User: The target is an archaeal DUF190 domain-containing protein: MNKIRTGALISFKVAGKNNHTKINRFCRDFYGYNDKSNKGKYIYKRDGFLNRYPHIKVQRGLIIIRIEDAEEIITLLEKYDAEIFMREIILLHADTEALNRSLNEKHTKKHMLNELE

The starting minibinder is: SNDEEYDRELDRGWAEWYRVKREGGPEAVLRYFERRTREAERAFEEAEREAEESEDPEEARKVVKRNYLRKAAYELMLEFAQEDAQEWRRRQQ

Here is the predicted structure of the unmutated complex.
Amino acid sequence: MNKIRTGALISFKVAGKNNHTKINRFCRDFYGYNDKSNKGKYIYKRDGFLNRYPHIKVQRGLIIIRIEDAEEIITLLEKYDAEIFMREIILLHADTEALNRSLNEKHTKKHMLNELE
Amino acid sequence: SNDEEYDRELDRGWAEWYRVKREGGPEAVLRYFERRTREAERAFEEAEREAEESEDPEEARKVVKRNYLRKAAYELMLEFAQEDAQEWRRRQQ
């Protein structure tokens, strides 16, 4: 499987102390609202932009992704005027496994959707 | 739309946030949203169980959807509350 040795650590914050509409819209668009307990069975779940990419969510506003995905993620974050901090990092073994697991889930989901067409 | 309903749930969450924070500060907000999230989780699970036995599948799906979006909104508000409480604790020490 793919050997992912380096990644992008991205820390970000959308300013909106007095603008909860902006914060709500960002969270909906970026993270979505997925039912973790049903493993995505309900059609009213909403995947966020981040779900298109293999990633590790360390916490809200702090993610690890592949280097090749960083430009697209940063471009979206800039669209919401986020404060962004990014560093290229060397991944620990556990991080590489988590990213590979996330990558395989994307490929499996894509294959299933193509079969249903 | 689902997005509009989700946004309305979040707006309600923010109103609850400011009310509770004004009266009890960041740790009270954290405890509040911990409780409300657990309540929302149980309500969603109950709605799912009731939907499995429902004779009106369309109405059952609407109820499940409403509870799903409410649970999702409380989960997000809880994440905000955890971050706020952690920041407050660091400043106290």
């Amino acid at each position: 499987m793919n050997k992912i040795r380096t990644g992008a650590l991205i820390s970000f914050k959308v300013a909106g102390k007095n603008n909860h509409t902006k914060i709500n819209r960002f969270c909906r668009d970026f993270y979505g609202y997925n039912d973790k307990s049903n493993k995505g069975k309900y059609i009213y779940k909403r995947d966020g932009f981040l779900n298109r990419y293999p990633h590790i969510k360390v916490q809200r506003g702090l993610i690890i992704i592949r280097i090749e995905d960083a430009e697209e993620i940063i471009t979206l974050l800039e669209k919401y005027d986020a404060e962004i901090f990014m560093r290229e990092i060397i991944l620990l073994h556990a991080d590489t496994e988590a990213l590979n697991r996330s990558l395989n889930e994307k490929h499996t989901k894509k294959h299933m959707l193509n079969e249903l067409e | 739309s689902n997005d509009e309903e989700y946004d309305r749930e979040l707006d309600r969450g923010w109103a609850e946030w400011y009310r509770v924070k004004r009266e009890g500060g960041p740790e009270a907000v954290l405890r509040y949203f911990e409780r409300r999230t657990r309540e929302a989780e149980r309500a969603f699970e109950e709605a799912e169980r009731e939907a499995e036995e429902s004779e009106d599948p369309e109405e059952a799906r609407k109820v499940v959807k409403r509870n799903y979006l409410r649970k999702a909104a409380y989960e997000l508000m809880l994440e905000f509350a955890q971050e706020d409480a952690q920041e407050w604790r660091r400043r106290q020490q």

Where do they meet?

Model: The binder's first and third helices lie against a helical stretch of the target, from H20 to R28, and loops carrying its Y33, Y42, Y44, R46 and R60. All structures and binding outcomes here are computed, not measured. Each candidate is built on the best design so far and compared with it.

User: Binder V64, in helix 3, rests against target Y42. Is V64->I worth pursuing?

Model: Not for binding, which is predicted to stay about level, so V64 remains. Isoleucine also reaches target Y44, but binder E79 loses its salt bridge to target K57.

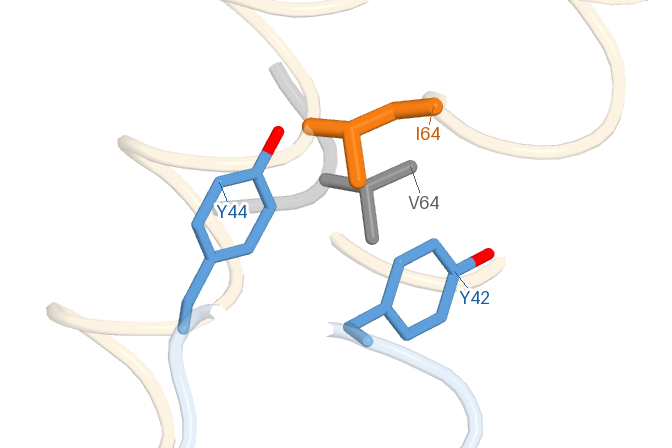
V64->I beside target Y42 and Y44, with the old side chain gray, the new one orange and target residues blue. Here and below, any dashes link polar atoms that lie close in one sampled model; some don't hold up in repeat predictions, and the text doesn't count them.

User: Binder W14, in helix 1, lies against target H20 and hydrogen-bonds to N24. What would you anticipate from W14->M?

Model: A steep predicted decline, with no reliable docking arrangement. Methionine lacks both the broad ring and its NH donor, so either or both probably matter here.

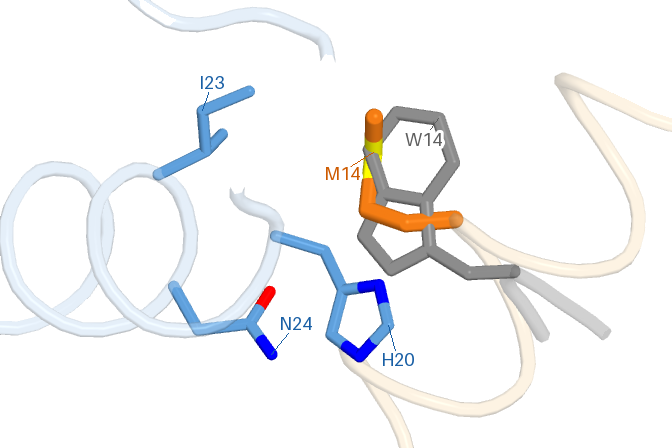
W14->M with target H20, I23 and N24.

User: Binder N2 only grazes target Y33 and Y44. Is N2->I favourable?

Model: It is predicted to be neutral and is not kept. Isoleucine settles against Y33 and binder R61 gains a backbone hydrogen bond with target Y44, but binder E48 lets go of target Y42 and D3 loses its backbone bond with Y33.

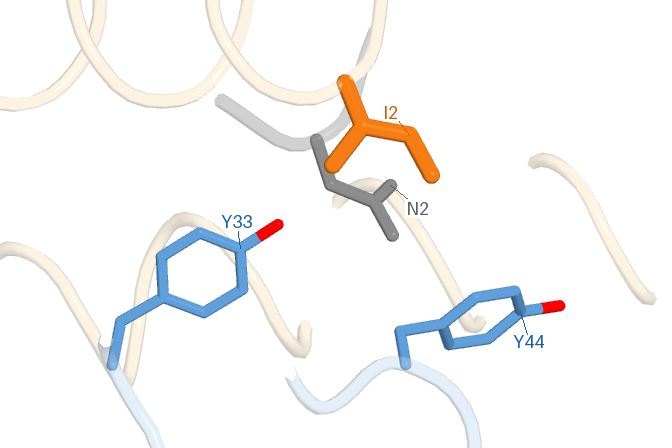
N2->I near target Y33 and Y44.

User: Binder E75, in helix 3, brushes target K36. Is binding worse or better with E75->D?

Model: Neither, in the prediction, so E75 stays. The shorter acid has no lasting target contact, but there was little to lose.

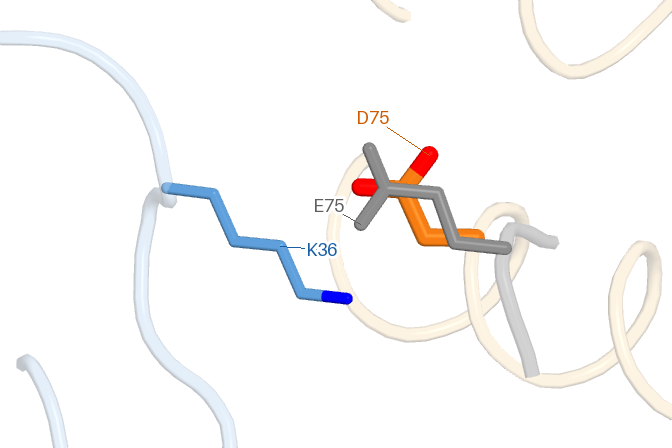
E75->D near target K36.

User: Binder E16, in helix 1, has no regular partner on the target. Does E16->I leave binding unchanged?

Model: Yes, essentially, as modelled. Isoleucine finds no partner either and is not adopted.

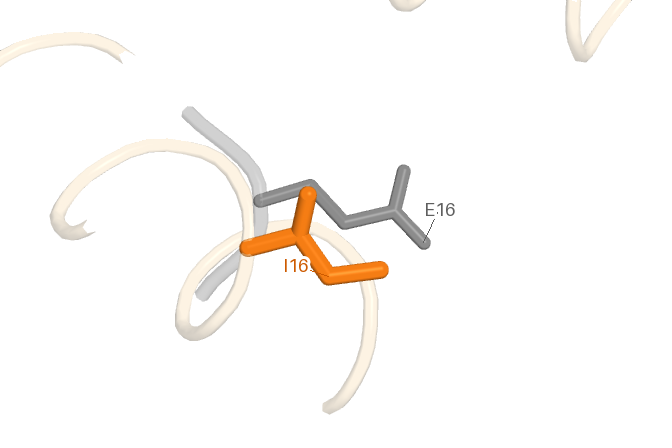
E16->I, with no target residue close enough to draw.

User: Binder D3 forms salt bridges with target R28 and R46 and hydrogen-bonds to Y33, while D7 pairs with R28. Binder F44 skims target D35, Y42 and Y44, which K65 also touches. Is D3->R/D7->R/F44->A/K65->D worth pursuing?

Model: No, it is predicted to bind far worse, and no dependable complex emerges. Arginines facing target arginines would plausibly repel, though the mutations' effects cannot be separated.

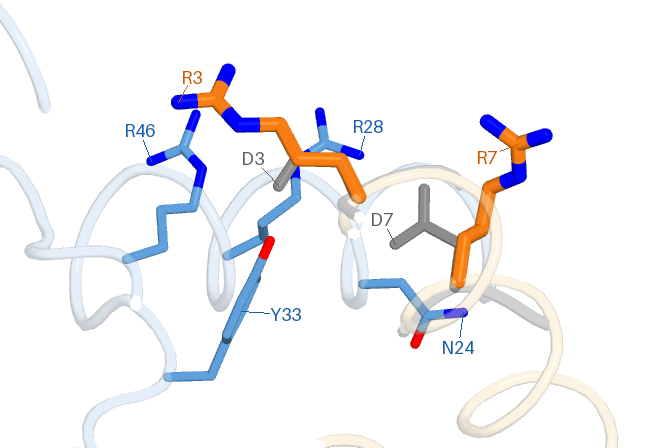
D3->R/D7->R overlaid on the earlier design's pose, with target N24, R28, Y33 and R46.

User: Binder D11 hydrogen-bonds to target N24, Y68 to the backbone of target Y33 and D35, and E79 pairs with target K57 and R60. With D3 still at R28 and R46, what would you anticipate from D3->N/D11->N/Y68->F/E79->R?

Model: A large predicted decline, with the binder's placement uncertain. The set strips away negative charge and Y68's hydroxyl together, and any of those losses could contribute.

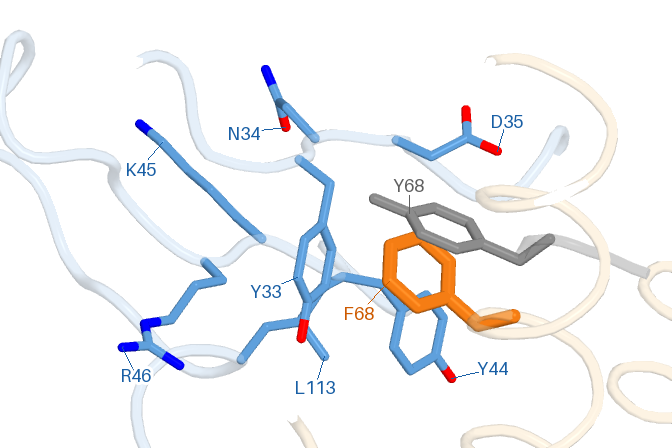
Y68->F with target Y33, N34, D35, Y44, K45, R46 and L113.

User: Binder L69, in helix 3, leans on target Y33. Is L69->R favourable?

Model: No, the prediction is unfavourable and gives no trustworthy pose. A long, charged side chain probably fits poorly where leucine covers the aromatic ring.

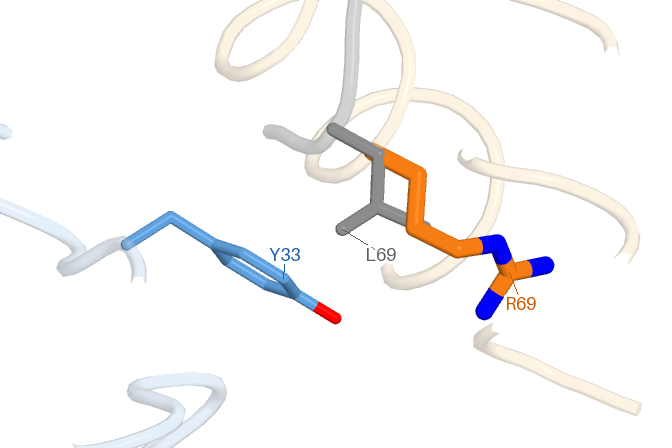
L69->R beside target Y33.

User: Binder R61, also in helix 3, makes no consistent target contact. Is binding worse or better with R61->H?

Model: Better, by prediction, and this becomes the best design so far. Histidine lies against target Y44 and hydrogen-bonds to it, although binder E48 loses its hydrogen bond to target Y42. A compact polar ring seems to suit the tyrosine better than a flexible arginine.

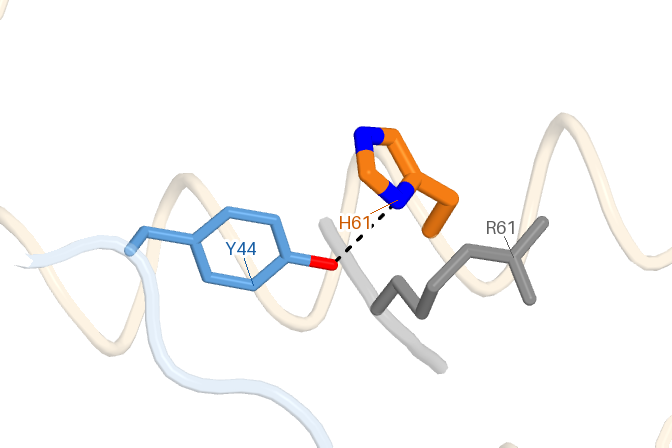
R61->H beside target Y44.

User: Binder H61 now holds target Y44, and Y68 bonds to the neighbouring loop backbone. Binder N2 grazes target Y33, and K71 pairs with target D35. Does N2->E/H61->R/Y68->F/K71->L leave binding unchanged?

Model: No, predicted binding goes down, and the set is dropped. E2 hydrogen-bonds to Y33, but R61 disengages, F68 keeps only packing contacts, and L71 trades the salt bridge for a faint touch on target K36. Undoing H61 and removing the hydroxyl are plausible costs, though neither is isolated here.

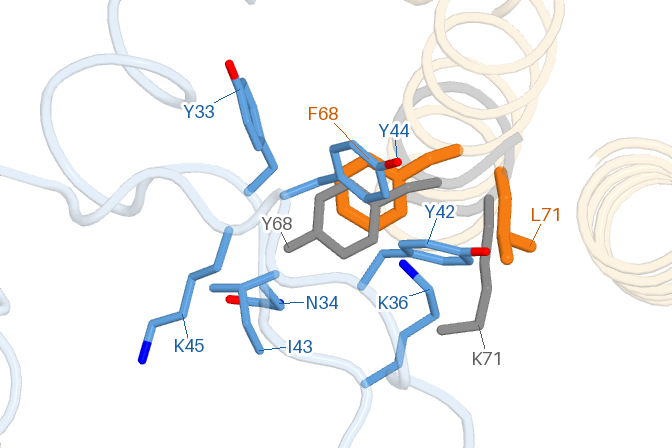
Y68->F/K71->L with target Y33, N34, K36, Y42, I43, Y44 and K45.

User: Binder L10, in helix 1, contacts target N24, while G13, E53 and E55 have no stable target contacts. Is L10->A/G13->L/E53->R/E55->G worth pursuing?

Model: Yes, it is predicted to bind better, and all four mutations carry forward. The binder shifts, with A10 meeting target T21 and N24 and the other three still off the interface. Binder D7 gains a salt bridge to target R25, D11 switches its hydrogen bond from N24 to T21, and Y6 moves from target Y33 to N24. The smaller alanine may let the helix reseat, but no single mutation can be credited.

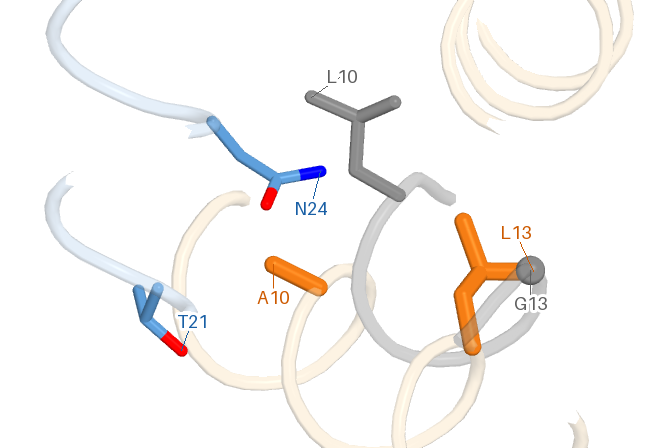
L10->A/G13->L with target T21 and N24.

User: Binder A28, in helix 2, does not engage the target. What would you anticipate from A28->E?

Model: Essentially no predicted change. The glutamate also finds no target partner, and A28 stays.

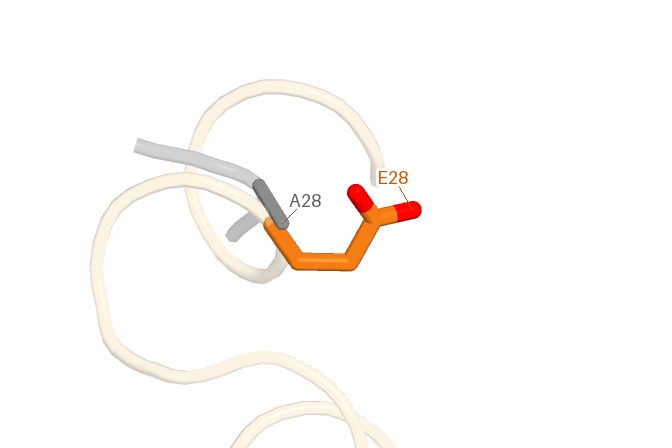
A28->E, with no target residue near enough to show.

User: Binder E52, in helix 2, has a salt bridge to target K41. Is E52->R favourable?

Model: It comes out neutral in the prediction and is not kept. The bridge disappears with nothing replacing it, suggesting that this pair contributes little.

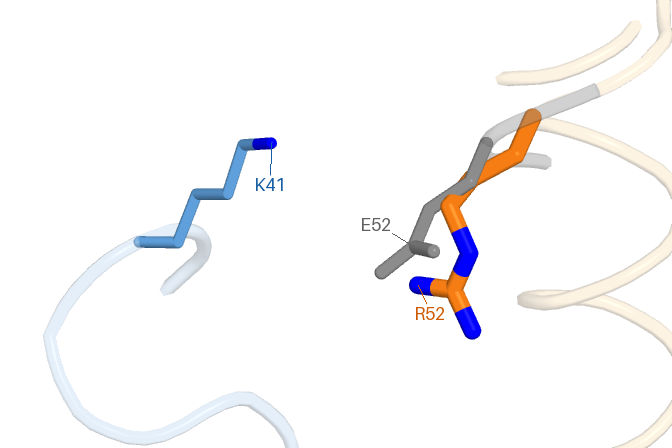
E52->R near target K41.

User: Binder L76 sits against target N24 and C27. Binder N2 and E48 make only glancing contacts, and E75 has no steady one. Is binding worse or better with N2->D/E48->D/E75->Y/L76->I?

Model: Far worse, as predicted. The pose moves, Y75 hydrogen-bonds to target D35 and S37, and I76 touches R28 instead of C27, while neither aspartate engages. Binder W14 loses its hold on target N24. New contacts apparently cannot make up for disturbed central ones, though the responsible mutation is unclear.

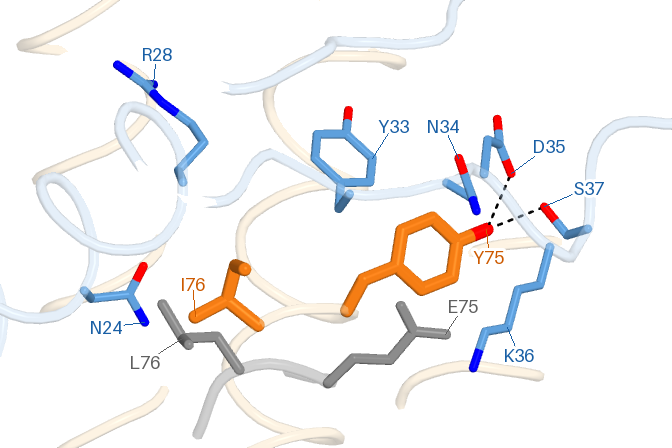
E75->Y/L76->I with target N24, R28, Y33, N34, D35, K36 and S37.

User: Binder A10 touches target T21 and N24, K71 skims target K36, and E79 and E83 pair with target R60. Does A10->N/K71->F/E79->G/E83->L leave binding unchanged?

Model: No, predicted binding falls sharply, with no convincing complex. Removing R60's acidic partners, putting glycine in a helix or crowding position 10 could each play a part.

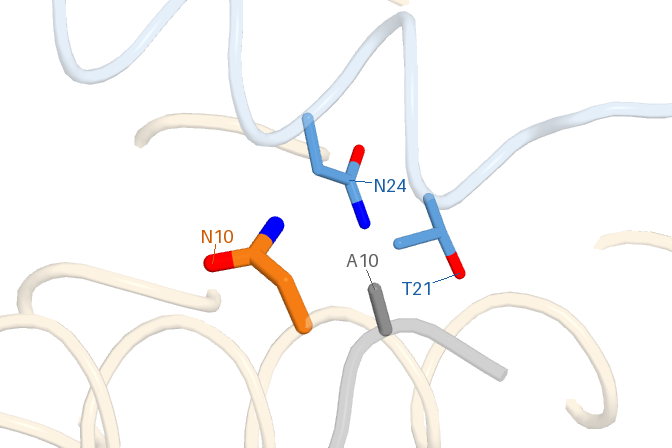
A10->N with target T21 and N24.

User: Binder K71, in helix 3, still only skims target K36. Is K71->L alone worth pursuing?

Model: Yes, it is predicted to bind better and becomes the best design so far. Leucine packs against K36, as does binder F44, and binder Y6 regains target Y33, though K65 leaves target Y44. Leucine probably covers the lysine's hydrocarbon stem while removing a like charge. Its earlier appearance in a weaker candidate came with other mutations and a different pose.

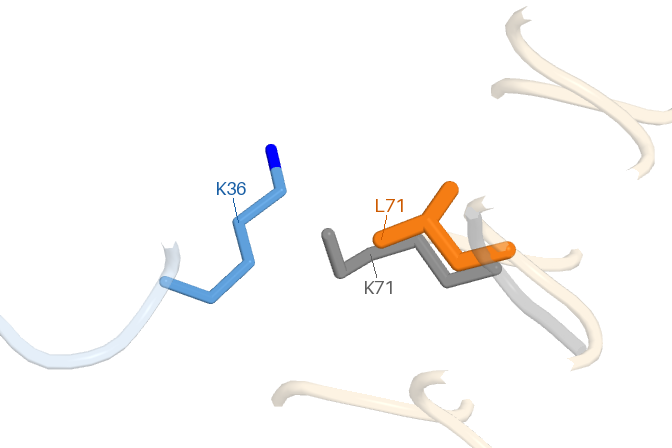
K71->L beside target K36.

User: Binder L76 still rests on target N24 and C27. What would you anticipate from L76->V?

Model: A large predicted decline. Valine loses C27 and hardly reaches N24, and binder D7, D11 and W14 all lose packing along that target helix. Leucine's reach and shape seem to support the surrounding interface, which fits isoleucine also missing C27.

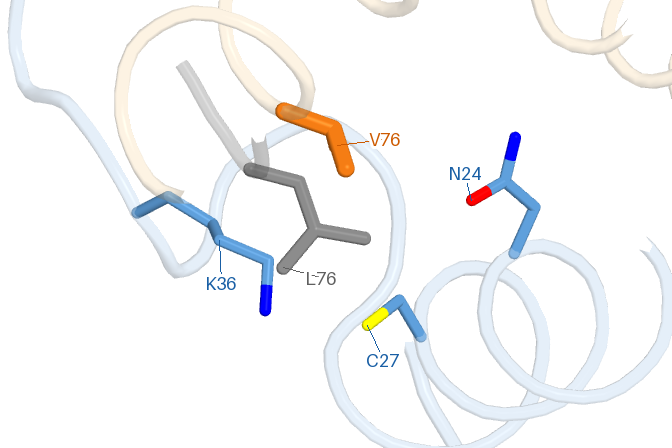
L76->V with target N24, C27 and K36.

User: Binder A10 contacts target N24, A72 contacts Y33, F80 lies against I23 and R60, and E83 pairs with R60. Is A10->F/A72->P/F80->Y/E83->R favourable?

Model: No, it is predicted to be strongly unfavourable, and its placement is unresolved. Proline may break helix 3, phenylalanine may crowd N24, and arginine may repel R60, but their shares are unknown.

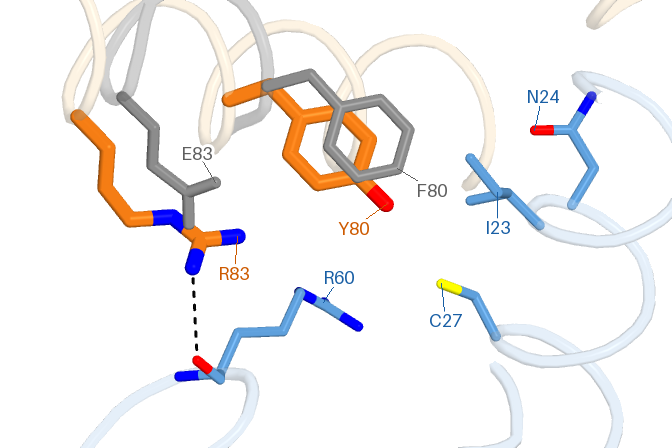
F80->Y/E83->R with target I23, N24, C27 and R60.

User: Binder H61 touches target Y42 and Y44, and Y68 nestles among Y33, K36, Y44 and K45, bonding to the loop backbone. With L76 on N24 and C27 and F80 on I23 and R60, is binding worse or better with H61->W/Y68->V/L76->M/F80->S?

Model: Much worse, in the prediction. W61 touches Y44 without a hydrogen bond, V68 reaches only target D35, and S80 bonds to R60 but leaves I23. M76 keeps leucine's partners. Losing the rings at 68 and 80 is a likely cost, though neither is changed alone.

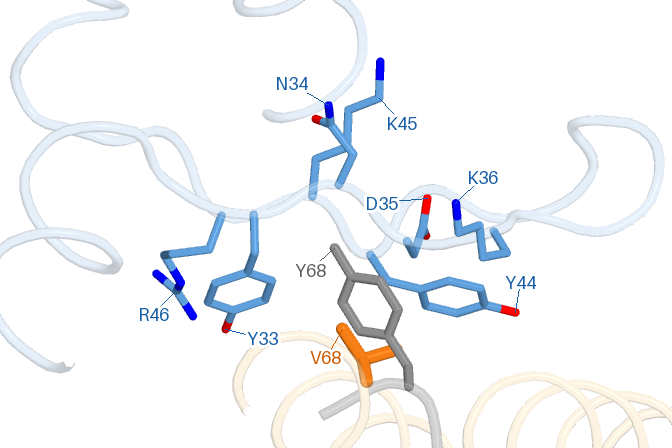
Y68->V with target Y33, N34, D35, K36, Y44, K45 and R46.

User: Which design comes out best overall?

Model: The one carrying L10->A/G13->L/E53->R/E55->G/R61->H/K71->L, which has a confidently modelled interface and is predicted to bind far better than the start: SNDEEYDREADRLWAEWYRVKREGGPEAVLRYFERRTREAERAFEEAEREAERSGDPEEAHKVVKRNYLRLAAYELMLEFAQEDAQEWRRRQQ

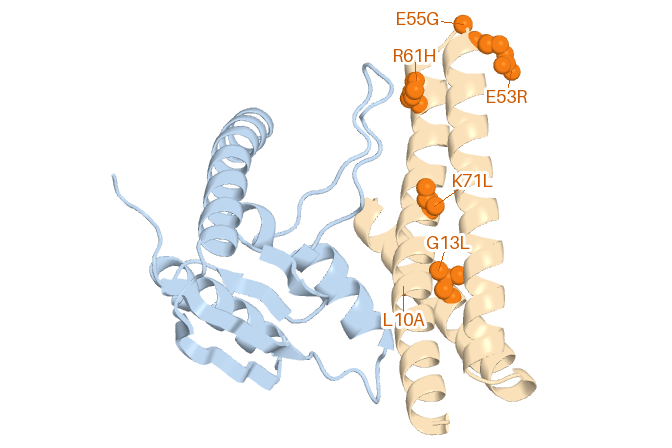
The final complex, with the target pale blue, the binder pale orange and side chains that differ from the start as orange spheres.

User: What does this target want from a binder?

Model: Against the target's helix, the predictions favor tryptophan at binder 14 for H20 and N24, and leucine at 76 for N24 and C27. Along its loops, they favor histidine at 61 for Y44, leucine at 69 for Y33, and leucine at 71 for K36. Single mutations support each of these.

The evidence is less direct for a small residue at 10, tyrosine at 68 to bond to the loop backbone, and phenylalanine at 80 over I23. The same goes for acids at 3 and 7 facing target R25, R28 and R46, and at 79 and 83 facing R60.

The predictions argue against methionine at 14, valine at 76 and arginine at 69 and, more tentatively, against positive charges opposite the target's arginines or proline within helix 3. The single mutations at binder 2, 16, 28, 52, 64 and 75 barely move predicted binding, so an extra contact is not in itself a gain.